# A nanobody against a Thermoflexus toxin

The binder covered a surface formed by a short strand near the target's N terminus and the helices beside it, where nonpolar side chains lay among charged ones. The target was the cytotoxic translational repressor of a Thermoflexus toxin-antitoxin stability system, or possibly one domain of it.

Target sequence: MLTIRFSRKALKDLERLPTKHRQQILEHIALLAEEANPRLTKIRHDRGLLLSHRAGEYRLYVQRGRGLLQILGIRKRNDAYR

Starting nanobody: EVQLVESGGGLVRAGGSLRLSCAASLRTFDLSKENVGWFRQDPGKEREFVAAILVKYNFTSYPDSVKGRFTISKDNARNAVYLQMNNLKPEDTAVYYCAVMREFSSDPDDVDYWGQGTQVTVSS

Backbone model:
Amino acid sequence: MLTIRFSRKALKDLERLPTKHRQQILEHIALLAEEANPRLTKIRHDRGLLLSHRAGEYRLYVQRGRGLLQILGIRKRNDAYR
Amino acid sequence: EVQLVESGGGLVRAGGSLRLSCAASLRTFDLSKENVGWFRQDPGKEREFVAAILVKYNFTSYPDSVKGRFTISKDNARNAVYLQMNNLKPEDTAVYYCAVMREFSSDPDDVDYWGQGTQVTVSS
């Protein structure tokens, strides 16, 4: 099981979510830290491995290290409306 | 200046339980809006992560060494955070520190405010 870290940006992203969606995201993060083979998509290599995970209407941006799951950001999946 | 005050430490036999409390001395320092953790330290070693709570959302994280035995919790009415320690082992003997941090983290280098520490001793 991975220890969970939230960056300052990820904490701010959490704060902006509606309460119901925030609870769902936190439940997804807890499950993601427990899974042996979580569904993650590689995004970046040049700044270290950046991964994403689909969580309902949202996408989590994460990094994994030995024993650590770091949450770097949370964005709505249809963020094209910006 | 913020001071974090731990209490509830002591001597207990292996298999026993203790509950540690963490409170802020400064009345304007609201723990319910903070990221709070517990760390522990043996003499001559680095502080080891034990538990963290994102108090605003009641979200917790534990290392494998204590998962299922220790529970971090909040009491917003008393402006306090607790560590319930069950099924204690001699390996749990340490000074336990309450910590407040800007990020939600298991790294002692990310801690902004440390408590004074409380001794927990688990005898065989």

Residues were numbered sequentially along each chain, without an antibody numbering scheme. No affinity was measured: all structures and outcomes here were predictions. Each variant carried one substitution in the binder and was compared with the running best, initially the starting nanobody.

## CDR2 at the helices and strand

Y57->L, in CDR2, ranked far lower than the starting design. The tyrosine had rested against the target's helical residues R22 and L26, whereas the leucine variant could not be placed on the target with confidence. A broad ring can lie along an arginine while also touching a leucine, and a shorter, branched side chain may have been unable to do both.

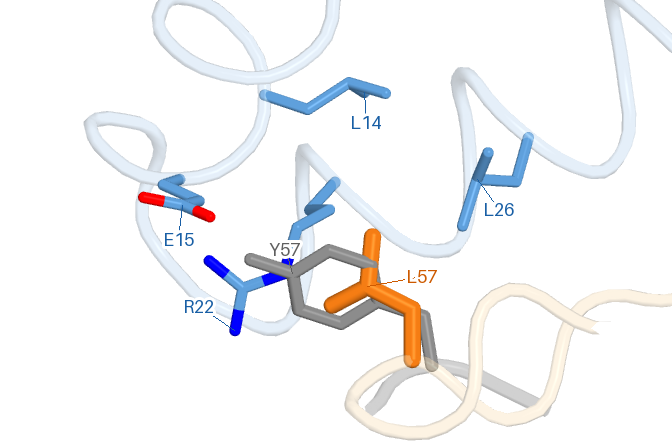
Y57->L near target L14, E15, R22 and L26, with the old side chain in gray, the new one in orange and target residues in blue. These views use one predicted model apiece and draw its polar contacts as dashes; only those that persist from model to model count as bonds in the text.

Y57->N also scored far below the starting design. No reliable binding arrangement emerged to replace the tyrosine's contacts with target R22 and L26. Asparagine is small and polar, so it probably offered too little surface to cover them.

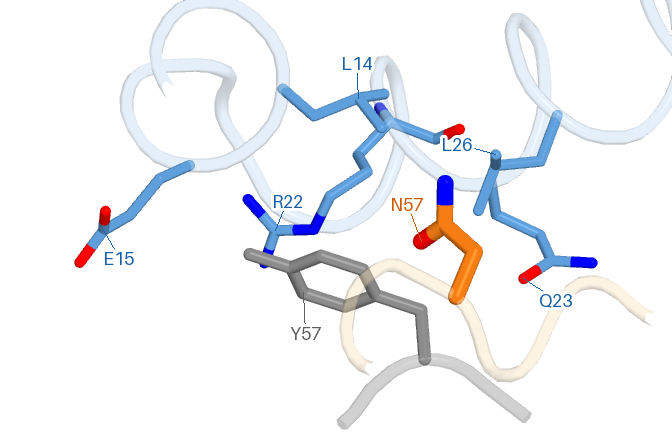
Y57->N, laid onto the earlier design's pose, near target L14, E15, R22, Q23 and L26.

The predicted effect of S61->R, also in CDR2, was strongly negative. Serine had hydrogen-bonded to the backbone of target I4, and with arginine the position of the binder became uncertain. A long, charged side chain may have been hard to accommodate so close to the strand.

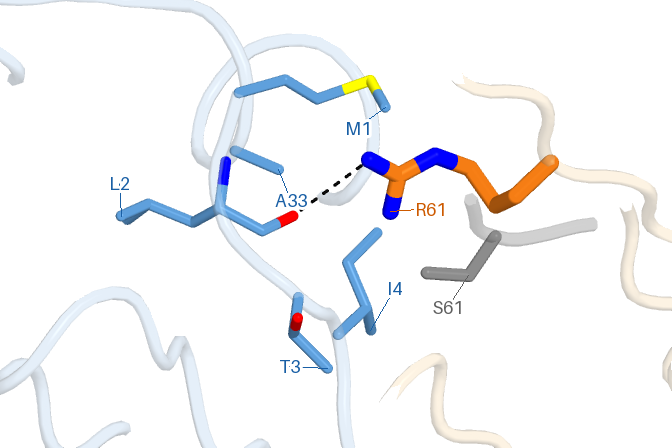
S61->R near target M1, L2, T3, I4 and A33.

## The strand and its neighboring arginines

E103->I, in CDR3, was expected to help, and it became the running best. Glutamate had formed a salt bridge with target R5 and lain against R8; isoleucine gave up the bridge but still touched R8. Elsewhere, binder D64 gained a hydrogen bond to the backbone of target M1, and binder S106 gained one to target T3. Exposed salt bridges often contribute little because water competes for both charges, so a nonpolar contact and a slightly resettled interface may have been worth more.

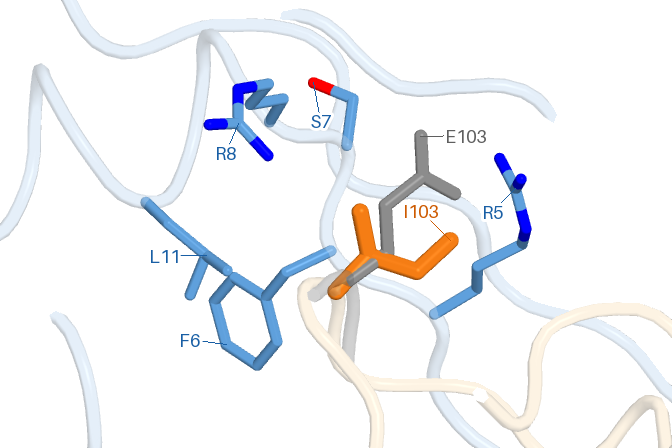
E103->I near target R5, F6, S7, R8 and L11.

S61->Q ranked higher than the running best and was carried forward with I103. Glutamine kept the hydrogen bond to the backbone of target I4 and added packing against that residue. Binder I103 now reached target R5 and binder S106 nestled against T3, although binder D64 lost its bond to M1 and binder F104 lost touch with I4. Glutamine seemed to offer more surface than serine without the length and charge of arginine.

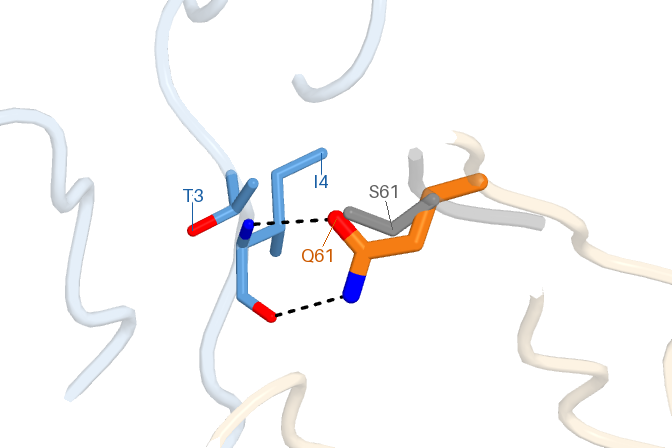
S61->Q beside target T3 and I4.

The reversal I103->E scored below the running best, so isoleucine stayed. Isoleucine had lain against target R5 and R8, while glutamate restored the salt bridge to R5 and touched S7 and R8. The preference therefore held with either serine or glutamine at binder position 61. Arginine has a hydrocarbon stem as well as a charged tip, and this position apparently did better by covering the stems.

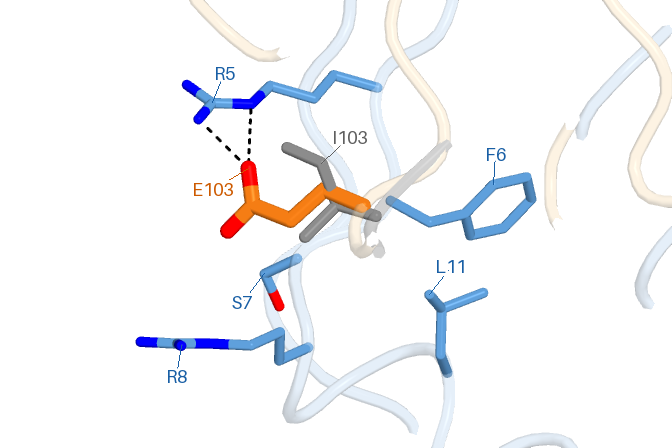
I103->E near target R5, F6, S7, R8 and L11.

## The helical face and target F6

K56->R, in CDR2, left the ranking essentially unchanged, and lysine was retained. Both side chains formed a salt bridge with target E15, and arginine also packed against it. Either positive residue appeared adequate here.

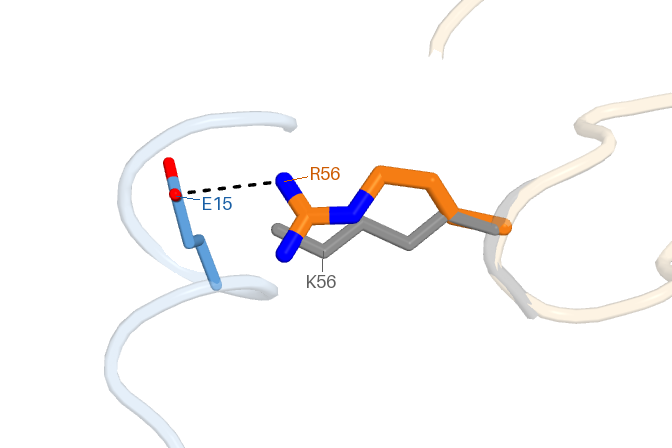
K56->R beside target E15.

F104->L, in CDR3, was expected to hurt. Like phenylalanine, leucine touched target F6 and made a backbone-to-backbone hydrogen bond with it, and binder I103 even gained a contact with target S7. The contacts alone did not explain the decline, though an aromatic ring may have fitted F6 more closely.

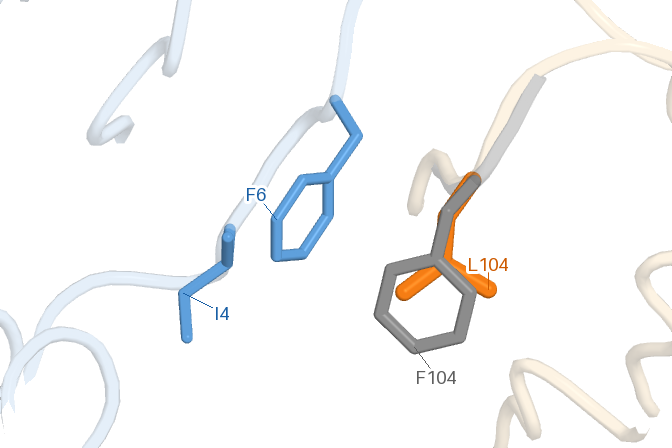
F104->L beside target I4 and F6.

With F59->I, in CDR2, the design ranked far lower. Phenylalanine had spanned a nonpolar patch made of target I4 and F6 on the strand and L26 and A30 on a helix. The isoleucine variant had no dependable placement, which suggested that hydrophobicity was insufficient without the ring's reach and shape.

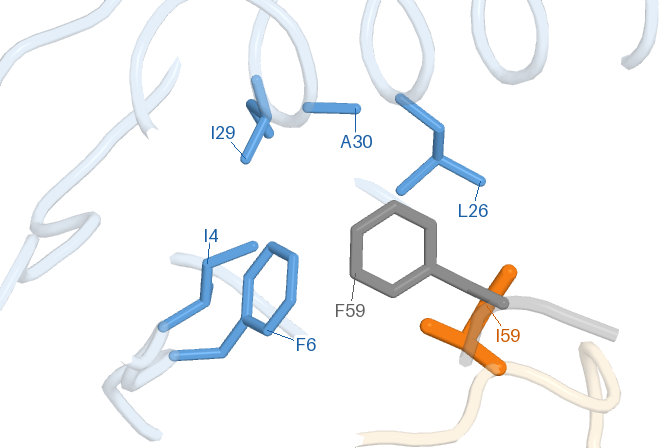
F59->I near target I4, F6, L26, I29 and A30.

F59->H likewise had a large negative predicted effect, and the model could not settle on a complex. Histidine retained a flat ring, but a smaller and more polar one than phenylalanine's. Its nitrogens would probably have lacked hydrogen-bond partners among the side chains of target I4, F6, L26 and A30.

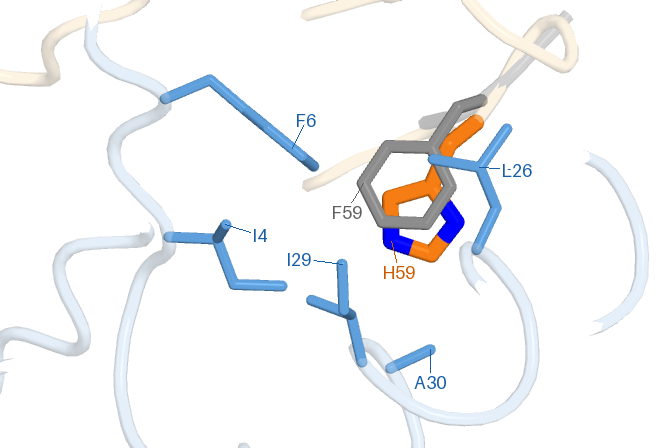
F59->H, laid onto the earlier design's pose, near target I4, F6, L26, I29 and A30.

## CDR3 along the strand

D110->F scored about level with the running best and was not adopted. Aspartate's salt bridge with target R5 gave way to packing by the ring. Meanwhile, binder S105 gained a hydrogen bond to R5 and binder D107 formed a salt bridge with it, so neighbors may have compensated for the missing charge.

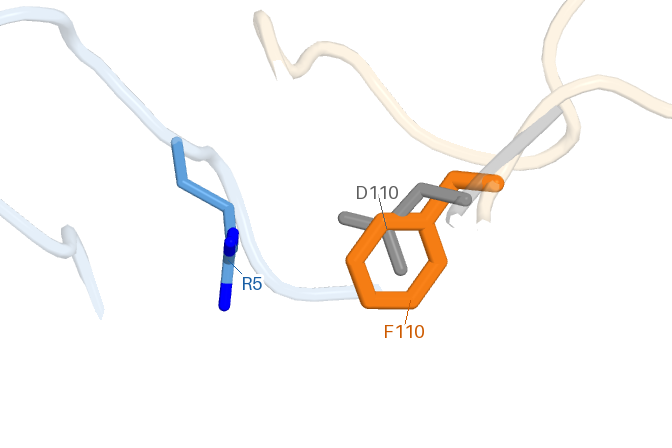
D110->F beside target R5.

R102->Y ranked lower than the running best. The binder's arginine had sat close to target R8, a pairing of like charges that would ordinarily repel. Tyrosine removed that pairing but only grazed target L11. The contacts did not account for the decline, and relieving an apparent repulsion evidently did not guarantee a gain.

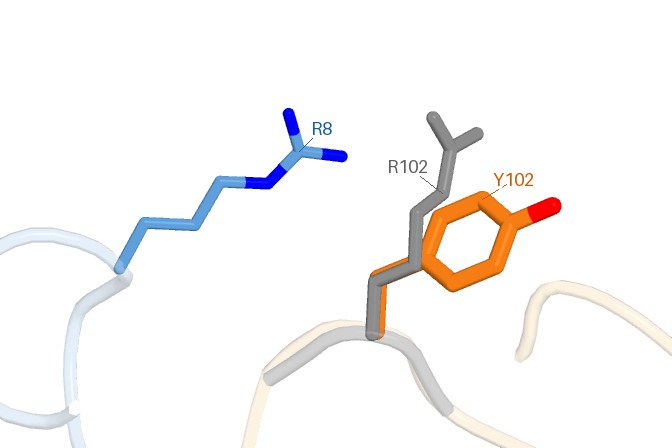
R102->Y near target R8.

S106->M was expected to hurt substantially. Serine had both touched and hydrogen-bonded to target T3, whereas methionine packed against T3 and I4 without that bond. Binder Q61 also lost its hydrogen bond to the I4 backbone, and binder K67 came away from target M1. The larger side chain may have pushed this part of the binder off the strand.

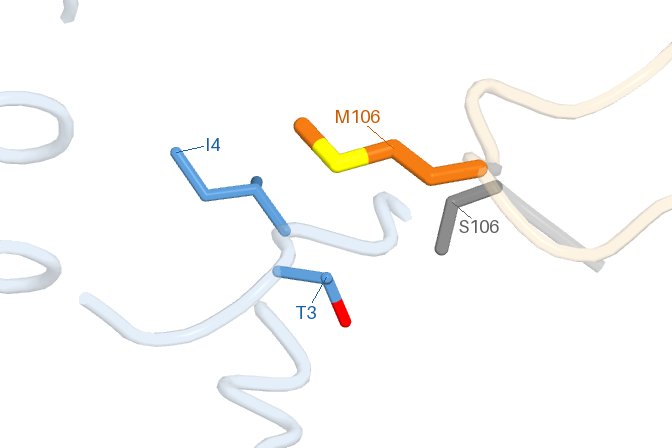
S106->M beside target T3 and I4.

## The nonpolar patch and its borders

F59->L scored far below the running best. Of phenylalanine's partners, target I4, F6, L26 and A30, leucine kept only F6. Together with the isoleucine and histidine variants, this suggested that the position needed a large nonpolar ring to link strand and helix.

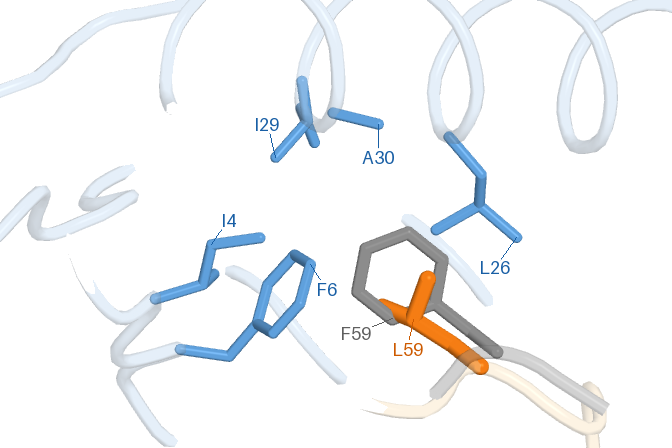
F59->L near target I4, F6, L26, I29 and A30.

For Y57->R, the predicted effect was strongly negative. Tyrosine's packing on target R22 and L26 gave way to a complex too uncertain to interpret. Repulsion from R22 was possible, but neutral leucine and asparagine had also fared badly, so loss of the aromatic ring was the simpler shared explanation.

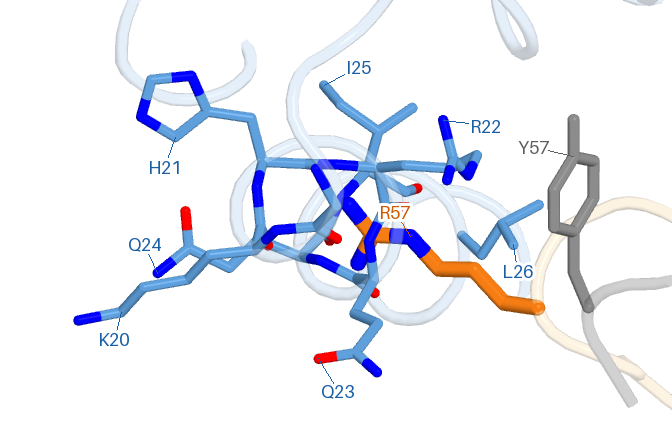
Y57->R, laid onto the earlier design's pose, near the target stretch from T19 to L26, including R22.

F104->Y ranked higher and joined Q61 and I103 in the running best. Tyrosine preserved the packing and backbone hydrogen bond with target F6 and regained the contact with I4, while binder I103 extended to target L11. No hydrogen bond from the new hydroxyl was evident. Given the result with leucine, the benefit probably came from keeping a ring and seating it better.

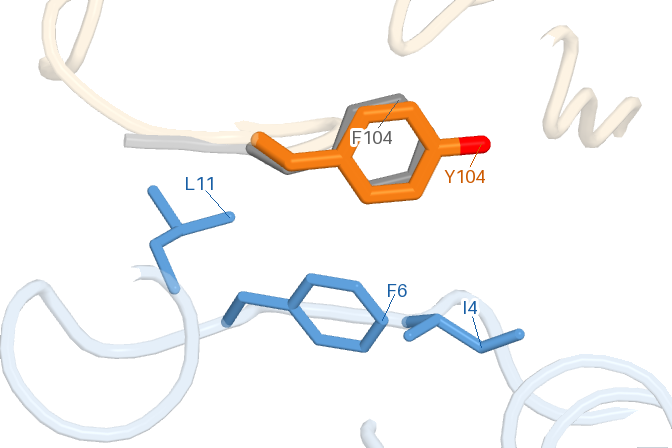
F104->Y near target I4, F6 and L11.

L54->I, in CDR2, made no appreciable difference to the ranking, and leucine remained. Leucine had touched target F6 and L11, while isoleucine touched only F6. Binder I103 also lost its contact with L11, and binder Y104 lost its contact with I4. These losses carried no clear penalty, a caution against crediting the preceding gain to those contacts alone.

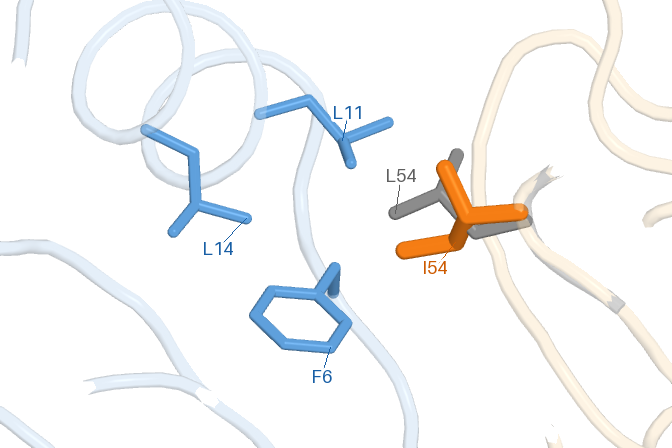
L54->I near target F6, L11 and L14.

The reversal Q61->S scored below the running best, so glutamine was kept. Glutamine had packed on target I4 and hydrogen-bonded to its backbone, but serine now only brushed that residue. Although serine had made the bond in the starting design, the longer side chain seemed better able to reach the strand in this setting.

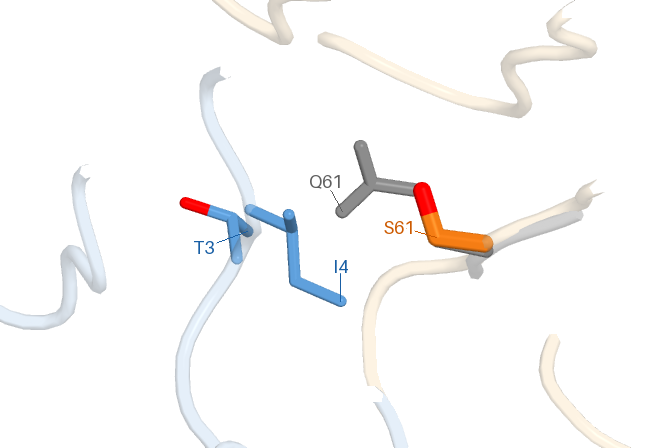
Q61->S beside target T3 and I4.

## The complete interface

The best design overall combined E103->I, S61->Q and F104->Y. It ranked far higher than the starting nanobody, and its interface was predicted with confidence.

Final nanobody: EVQLVESGGGLVRAGGSLRLSCAASLRTFDLSKENVGWFRQDPGKEREFVAAILVKYNFTQYPDSVKGRFTISKDNARNAVYLQMNNLKPEDTAVYYCAVMRIYSSDPDDVDYWGQGTQVTVSS

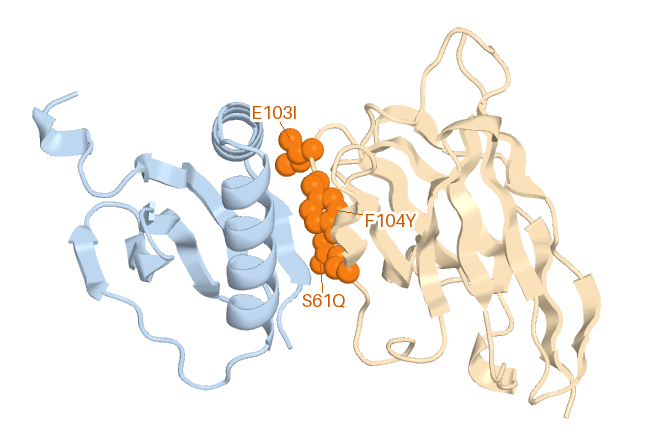
The whole final complex, with the target in pale blue, the binder in pale orange and side chains that differ from the start as orange spheres.

## What this target wants from a binder

The predictions favored aromatic rings over the target's nonpolar surface: binder F59 across target I4, F6, L26 and A30, binder Y57 against target R22 and L26, and binder Y104 against target I4 and F6. Along the strand, they favored hydrogen bonds from binder Q61 to the I4 backbone, from the backbone of binder Y104 to that of F6, and from a small serine at binder position 106 to T3.

Charge pairing appeared more flexible. Isoleucine was preferred to glutamate at binder position 103, beside target R5 and R8, while position 110 accepted aspartate or phenylalanine. Position 56 took lysine or arginine opposite target E15, and position 54 took leucine or isoleucine.

The predictions argued against tyrosine in place of binder R102 and leucine at position 104. They argued most strongly against arginine at 61, methionine at 106, and every replacement tried for the rings of Y57 and F59.